The starting design is a 117-residue nanobody directed at an isoprenyl transferase from Myxococcota, and the modelling finds no dependable position for it on that target. All structures and binding outcomes here are predicted, and none is measured.

Target sequence: MNERTLPRHIAIILDGNGRWATSRGLPRTKGHESGVHKVRLAARACHERKIPVLTVYAFSAANWSRPAEEVDNLMRICREFAEDAHDELVSRGVRVVVVGDIDDEVPTATRKATERLIADTAGGTSMTLALALNYGGRRDMVNAMRAVAAQARAGLLLPEDIDPVSVRRFLSTSELPDADLVIRTGGEQRLSDFLPFEAAFAELFFTETLWPDFSEATLDDALAFYARRQRRFGRTDEQVGRTATTAEIGSI

Starting nanobody: QVQLVESGGGLVQAGGSLRLSCAASGIIISEYIMAWYRQDPGKQRALVARILTSGSTYYDDSVKGRFTISRDNAKNTVHLQMNSLKPEDTAVYYCNAQSYRSAANYWGQGTQVTVSS

Here is the predicted structure of the unmutated complex.
């Protein structure tokens, strides 16, 4: 698969940990523990395939409504990921960023480990790994809308100049390209507040595979799906362009 | 619009000192991980020094005891005091600001430091 058919930005919703555990007679927290290894696998697999950006939905703002023990375990797992993956991410030149309200409600130990990982990887140029921690897409959009309104009130932005580019500057994802491919494991077929602005034109790959069962084959299936969608659209453009001229690609 | 503007580079004899400054606009530097990197021709940028939002500092081993990173929050400026300079310190020095709570990452244009033997 050539680089022209590869997505620049893959975003993954990590679902199915609970069902993975209960299908094995285990507590749901064991599913989350099993699933954390797959975040590292996904990052490595994307890096090896030269995918420039991977975003993972590590902890949604809605997850605070779960039982306190489960929330505490999720926060511990986030901290342990930041500690355990550190050397590999540094050595591969992967830049780690966080999107979300990490200052709010996230335990101090998890914030410190995450800040250290961000700092130690900030010079990386081979790939960006974005961790959506305490993330809510609609909340991020509201925050961006407030920032745009403040700019307009200060005379720094005219209302008629507001467009998707100017709004994007105020999203927590401002320095990332839009998502090209959204993968959701676990069988559900919805975004669950994940990147609603950034995924507006994304291909959506939904799989029954539970997150702890995620593999390179799962990623390759999603990439094949994405490439088929791009070639199909390209052939449609070529067919219209072939009606006009057979030598032109993308001509309409 | 975010800008990071480096200054204070130049030519200096070995054993001398320089003070680099990075003036930031469009961000509040106390909310960012601020760093200095340097780049030799044909090489990747290498971390020189970093100051976390907490104020904790980190230095590459090659500059420990000779270089000091600091920030002046009132002037929104980060500094790199470079003492006991060696010819090996010759490089372009870049200021970097990385958010710890968003994907925001900014770089300055760089300032040349040349240490003559």
């Amino acid at each position: 698969m050539n680089e022209r058919t590869l997505p620049r930005h893959i975003a993954i919703i990590l679902d199915g940990n609970g069902r993975w555990a209960t299908s094995r007679g285990l507590p749901r927290t064991k599913g989350h523990e099993s699933g954390v290894h797959k975040v590292r696998l996904a990052a490595r697999a994307c890096h090896e395939r030269k995918i420039p950006v991977l975003t993972v939905y590590a902890f949604s703002a809605a997850n605070w409504s779960r039982p306190a023990e489960e929330v505490d375990n999720l926060m511990r797992i986030c901290r342990e990921f930041a500690e355990d993956a550190h050397d590999e991410l540094v050595s591969r030149g992967v830049r780690v960023v966080v999107v979300g309200d990490i200052d709010d409600e996230v335990p101090t130990a998890t914030r410190k480990a995450t800040e250290r990982l961000i700092a130690d990887t900030a010079g990386g140029t081979s790939m960006t790994l974005a961790l959506a921690l305490n993330y809510g897409g609609r909340r991020d959009m509201v925050n961006a809308m407030r920032a745009v309104a403040a700019q307009a009130r200060a005379g720094l932005l005219l209302p008629e100049d507001i467009d998707p580019v100017s709004v994007r500057r105020f999203l927590s994802t401002s320095e990332l390209p839009d998502a090209d491919l959204v993968i959701r494991t676990g069988g559900e077929q919805r975004l669950s507040d994940f990147l609603p602005f950034e995924a507006a034109f994304a291909e959506l790959f939904f799989t029954e595979t539970l997150w702890p069962d995620f593999s390179e084959a799962t990623l390759d299936d999603a990439l094949a799906f994405y490439a088929r969608r791009q070639r199909r659209f390209g052939r449609t453009d070529e067919q219209v362009g072939r009606t006009a001229t057979t030598a032109e690609i993308g001509s309409i | 619009q975010v800008q990071l503007v480096e200054s204070g580079g130049g030519l200096v004899q070995a054993g001398g000192s320089l003070r680099l400054s990075c003036a930031a606009s469009g961000i509040i530097i106390s909310e960012y991980i601020m760093a200095w990197y340097r780049q030799d021709p044909g090489k990747q940028r290498a971390l020189v020094a970093r100051i976390l939002t907490s104020g904790s500092t980190y230095y590459d081993d090659s500059v420990k005891g000779r270089f000091t990173i600091s920030r002046d929050n009132a002037k929104n400026t980060v500094h790199l005091q470079m003492n006991s300079l060696k010819p090996e310190d010759t490089a372009v020095y870049y200021c970097n600001a990385q958010s710890y709570r968003s994907a925001a990452n900014y770089w300055g244009q760089g300032t040349q430091v040349t240490v003559s033997s």

Residues are numbered sequentially along each chain, without an antibody scheme. Every swap is in the nanobody, and each mutant is made from and compared with the reference, the best design so far.

Is the predicted effect of Ser102Asp on affinity enhancing, neutral or detrimental?

Result: Detrimental. The swap puts a negative charge in place of a small hydroxyl in CDR3. Neither design settles into a reliable pose, so contacts cannot explain the decline.

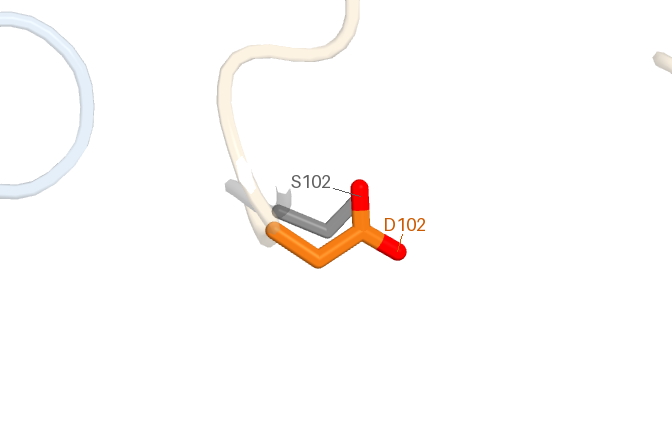
Ser102Asp, with the old binder overlaid on the new pose, the old side chain gray, the new one orange, and no target residue (blue in these views) near enough to draw. Here and below, any dashes link polar atoms that lie close in one sampled model; the text follows the consensus of the predictions, so the two can differ.

How is Arg101Phe categorised by prediction: affinity-enhancing, affinity-reducing or affinity-neutral?

Result: Affinity-reducing. This CDR3 position trades a flexible, positive side chain for an aromatic ring. The placement stays uncertain, so the loss cannot be traced to any target residue.

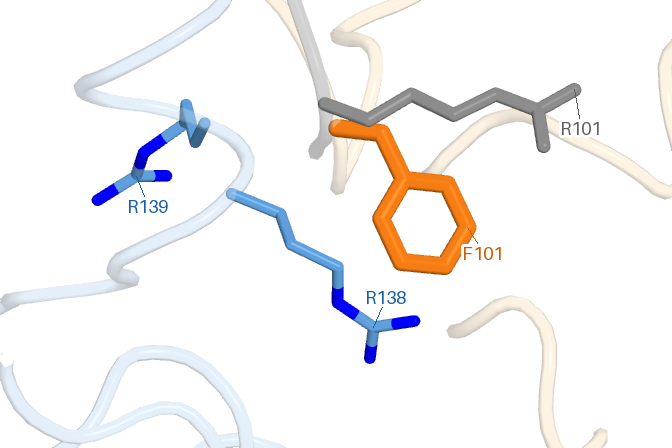
Arg101Phe near target Arg138 and Arg139, with the old binder overlaid on the new pose.

Should we worry that Arg50Ile might harm binding?

Result: Yes, binding is predicted to worsen. Isoleucine removes the charge and hydrogen-bond donors of this CDR2 arginine, but neither version docks convincingly enough to show what matters.

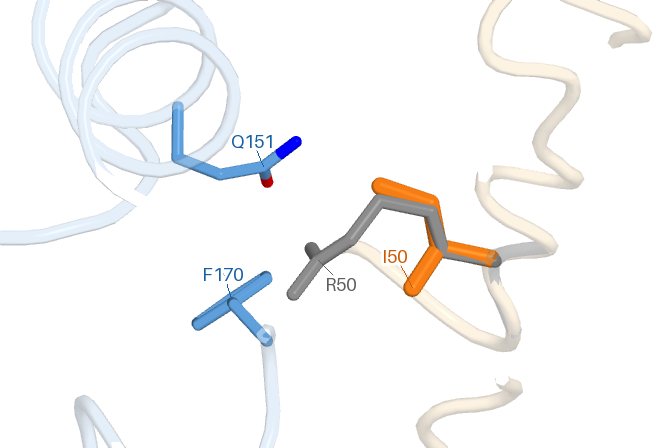
Arg50Ile near target Gln151 and Phe170, with the old binder overlaid on the new pose.

Is the Arg50Lys mutant expected to be a poorer binder than the reference?

Result: Yes, a poorer predicted binder, again without a trustworthy pose. Lysine keeps the charge, so the two swaps together hint that arginine's reach or its broad guanidinium group is useful here.

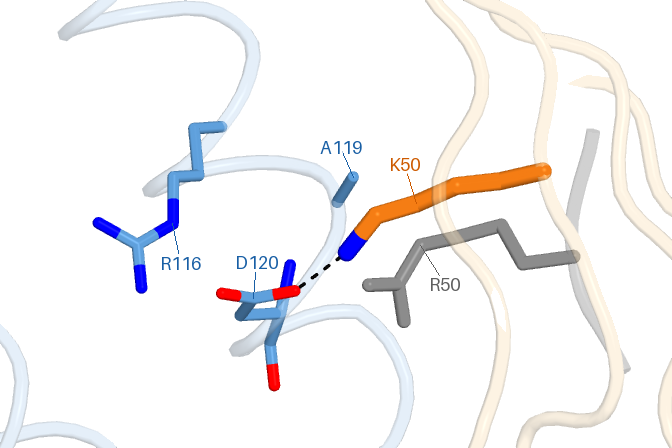
Arg50Lys with target Arg116, Ala119 and Asp120.

Would you class the computed effect of Ser54Asp on affinity as enhancing, neutral or detrimental?

Result: Enhancing. The nanobody now takes up a defined position, in which Asp54 of CDR2 forms a salt bridge with Lys112 on a target helix. Pairing these opposite charges plausibly helps it settle. This mutant becomes the reference.

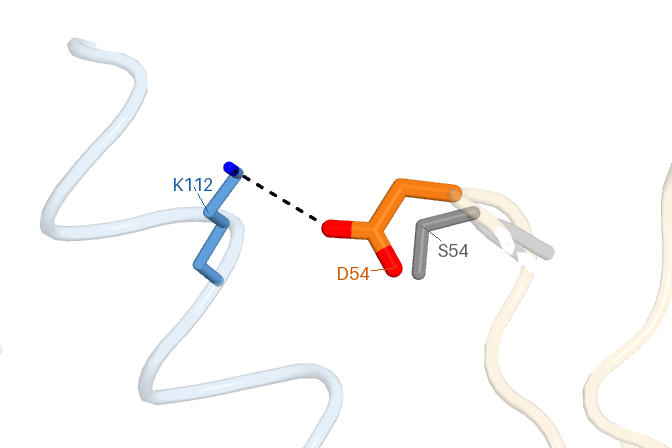
Ser54Asp with target Lys112.

Does Ala103Leu come out as affinity-enhancing, affinity-reducing or affinity-neutral?

Result: Strongly affinity-reducing, by prediction. In the reference, Ala103 of CDR3 nestles against target Val97, Thr173 and Leu176, and its backbone hydrogen-bonds to that of target Ser172. With leucine, the pose becomes unreliable. The site has hydrophobic character, but probably lacks room for much beyond a methyl group.

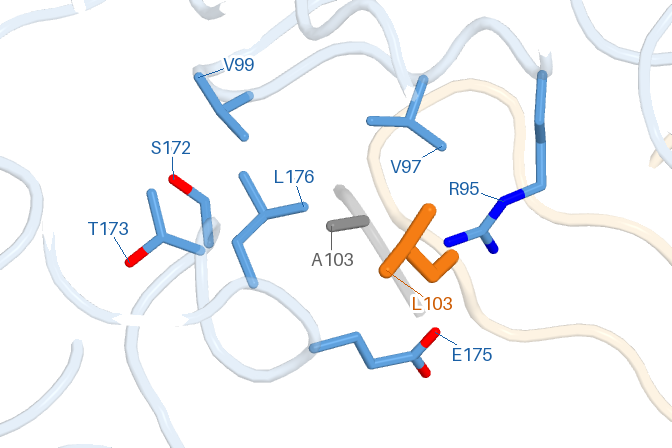
Ala103Leu among target residues including Val97, Ser172, Thr173 and Leu176.

Is there reason to fear for binding with Leu52Trp?

Result: Yes, predicted binding is far worse. Leu52 of CDR2 rests against Glu115 on the target helix, whereas the tryptophan mutant has no dependable placement. The large, rigid indole may not fit where leucine lies.

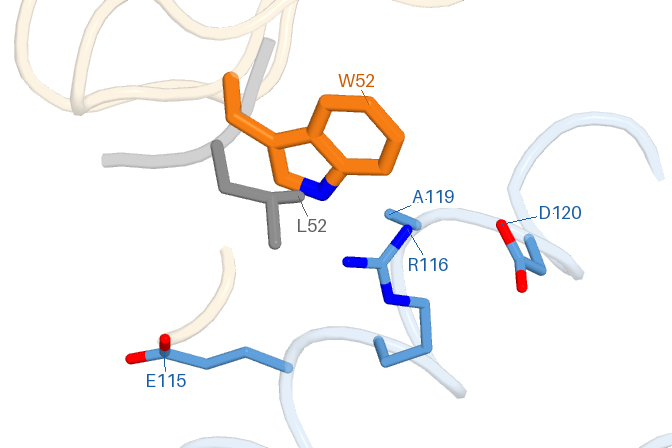
Leu52Trp with target Glu115, Arg116, Ala119 and Asp120.

Is the Ala103Asp mutant modelled as a poorer binder than the reference?

Result: Yes, a far poorer predicted binder. Alanine's snug fit against target Val97, Thr173 and Leu176 gives way to an uncertain pose. Aspartate adds bulk and would bury a charge beside nonpolar side chains. Since leucine also fares badly, limited space is the likeliest shared cause.

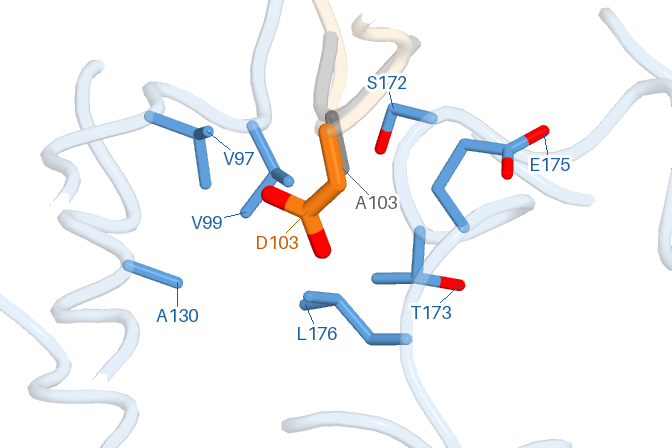
Ala103Asp overlaid on the reference pose, among target residues including Val97, Ser172, Thr173 and Leu176.

Is Ala104Glu predicted to be enhancing, neutral or detrimental for affinity?

Result: Detrimental. Ala104 of CDR3 only grazes Glu175 in a target loop. Glutamate brushes target Ser174 as well, but gains no firm interaction, and it may be repelled by the like charge of Glu175.

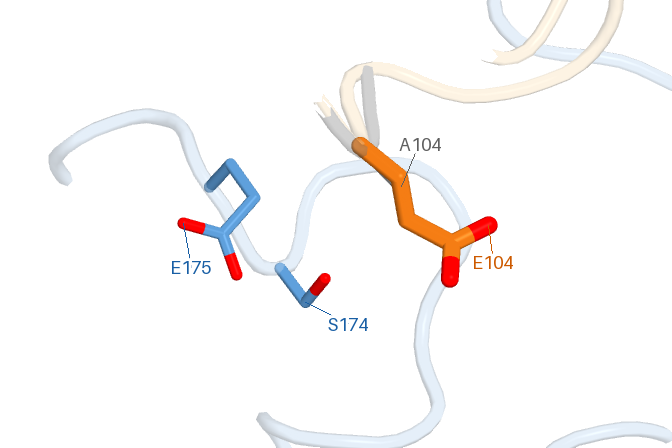
Ala104Glu with target Ser174 and Glu175.

Which predicted category fits Ser102Tyr: affinity-enhancing, affinity-reducing or affinity-neutral?

Result: Affinity-reducing, by a wide margin. Ser102 lies against target Ser172 and pairs backbone to backbone with Val98 in a target strand. With tyrosine, no clear pose remains. Such close backbone pairing probably leaves little room for a ring, and the earlier aspartate result also favors keeping this residue small and neutral.

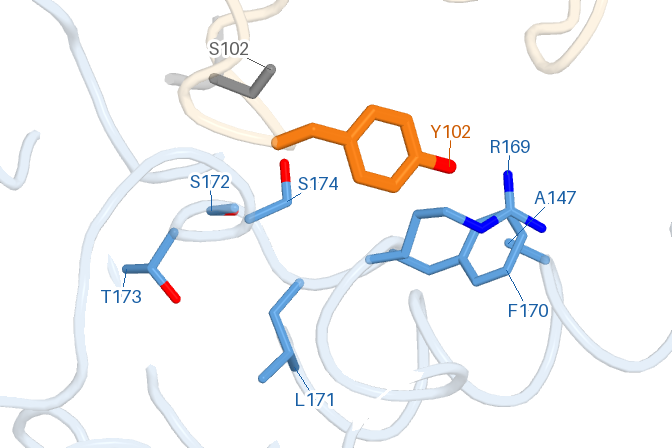
Ser102Tyr near target residues including Phe170, Leu171, Ser172 and Thr173.

Should Ala104Tyr make us anxious about binding?

Result: Yes, binding is expected to worsen greatly. Alanine makes only glancing contact with target Glu175, yet tyrosine leaves the whole complex unsettled. So light a contact does not explain the drop, though a stiff ring may be hard to accommodate beside the target loop.

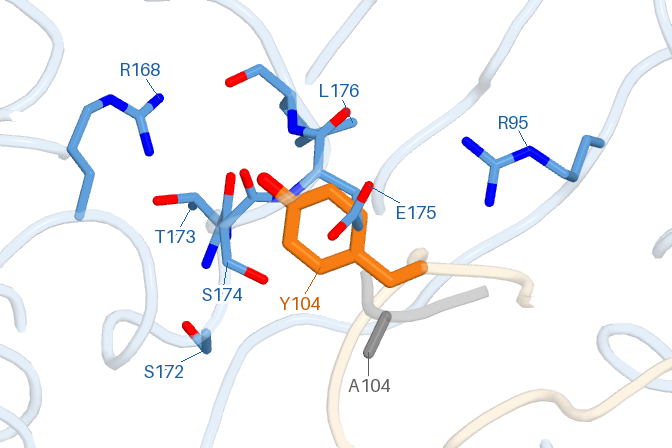
Ala104Tyr overlaid on the reference pose, near target residues including Arg95, Ser174 and Glu175.

Is the Asn105Gly mutant predicted to bind more poorly than the reference?

Result: No, it is a far better predicted binder. Asn105 of CDR3 skims target Arg95, Ala122 and Glu175, and glycine skims only Arg95 and Glu175. The gain appears nearby, where the backbone of nanobody Ala103 now hydrogen-bonds to target Arg95. Losing the side chain may relieve crowding or let CDR3 bend into a better fit. This mutant is the new reference, carrying Ser54Asp/Asn105Gly.

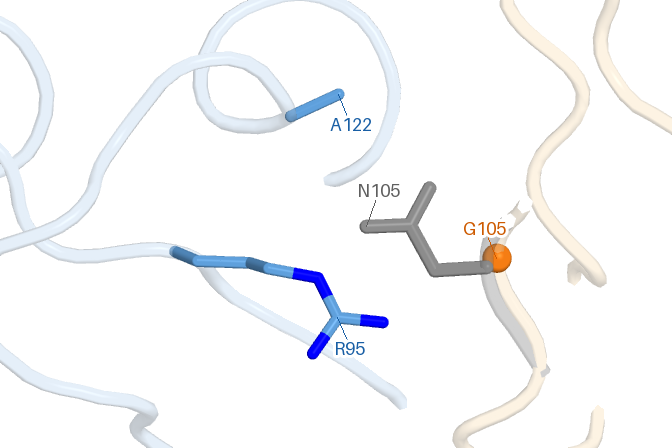
Asn105Gly with target Arg95 and Ala122.

Should the modelled effect of Gly105Glu on affinity be called enhancing, neutral or detrimental?

Result: Severely detrimental. Glutamate touches target Arg95 and Glu175 as faintly as glycine does, forming no salt bridge with the arginine. Elsewhere, nanobody Tyr37 loses its hydrogen bond and packing with target Gly123, and nanobody Gln98 loses its packing against target Ala122. A side chain here seems to shift the neighboring binding surface, consistent with glycine also outdoing asparagine.

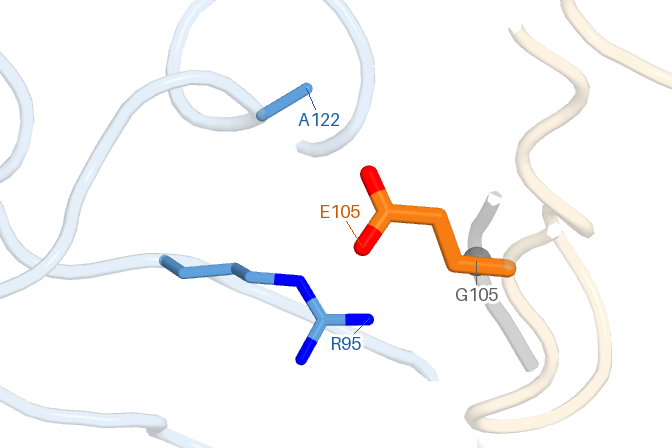
Gly105Glu with target Arg95 and Ala122.

In the predictions, is Ala104Arg affinity-enhancing, affinity-reducing or affinity-neutral?

Result: Affinity-enhancing. Alanine merely brushes target Arg95 and Glu175. Arginine lies along Glu175 and hydrogen-bonds to target Ser174 and to the backbone of target Arg169, Phe170 and Leu171, where a helix runs into a loop. Carbonyls exposed at a helix end suit a flexible, positive hydrogen-bond donor. That could explain why arginine helps where glutamate and tyrosine do not, although only arginine is tried alongside Gly105. The reference becomes Ser54Asp/Ala104Arg/Asn105Gly.

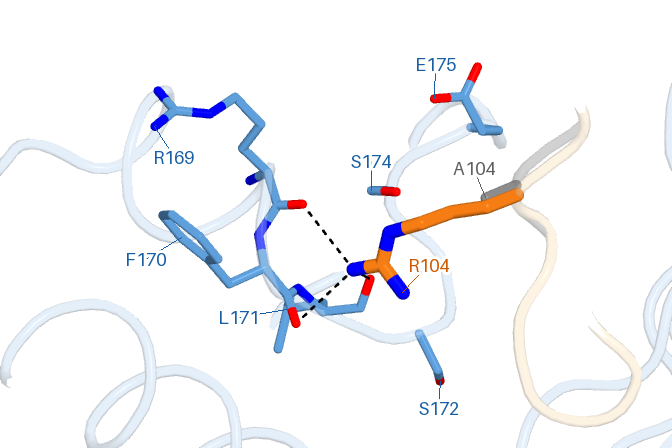
Ala104Arg with target Arg169, Phe170, Leu171, Ser172, Ser174 and Glu175.

Need we worry that Tyr58Gly might damage binding?

Result: No, it is predicted to enhance it. Neither tyrosine nor glycine at this CDR2 position keeps a lasting contact with the target. Nanobody Arg50 gains packing against target Asp120, while nanobody Leu52 loses contact with target Arg116 and the salt bridge from nanobody Asp54 to target Lys112 disappears. Removing the ring may let CDR2 resettle, but these mixed changes do not clearly account for the gain. The swap is kept.

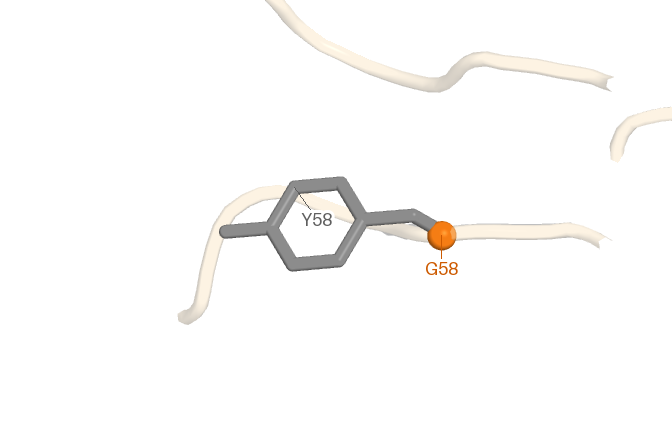
Tyr58Gly, with no target residue close enough to draw.

The best design overall is Ser54Asp/Tyr58Gly/Ala104Arg/Asn105Gly. It has a confidently modelled interface and is predicted to bind far better than the starting nanobody.

Final nanobody: QVQLVESGGGLVQAGGSLRLSCAASGIIISEYIMAWYRQDPGKQRALVARILTDGSTGYDDSVKGRFTISRDNAKNTVHLQMNSLKPEDTAVYYCNAQSYRSARGYWGQGTQVTVSS

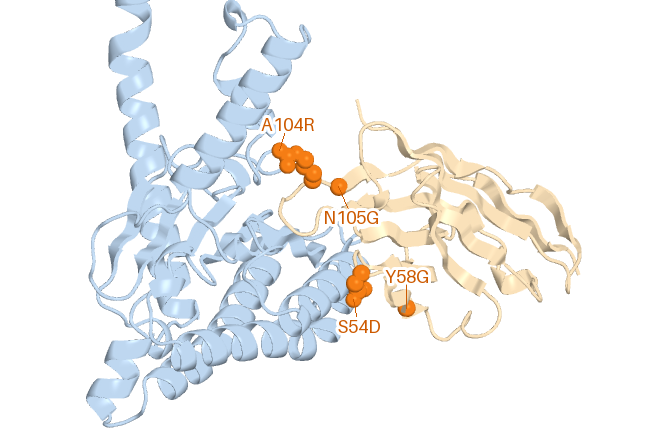
The whole final complex, with the target pale blue, the nanobody pale orange and the side chains that differ from the start as orange spheres.

Against this target, the predictions favor a CDR3 that lies close enough to bond through its backbone. Nanobody Arg101, Ser102 and Ala103 pair this way with target Gly100, Val98 and Ser172, respectively, and Arg101 also forms a salt bridge with target Asp103. The preferred pattern is arginine at 101, small neutral residues at 102 and 103, arginine at 104 to reach the backbone of target residues 169 to 171, and glycine at 105.

Along the target helix, the predictions favor moderate-sized leucine at nanobody position 52, against target Lys112 and Glu115, and arginine at 50, which forms a salt bridge with target Asp120 despite lying near the like-charged Arg116. Nanobody Ile33, Tyr37, Thr53, Gln98, Tyr100 and Trp107 add packing or hydrogen bonds from target Arg111 to Gly123, though no swap tests them. Glycine is preferred to tyrosine at 58, and aspartate to serine at 54, although that residue's salt bridge is absent from the final model.

The changes to avoid, by these predictions, are added bulk at nanobody positions 52, 102 and 103, aromatic rings at 101 and 104, acidic side chains anywhere from 102 to 105, and replacement of Arg50, even by lysine.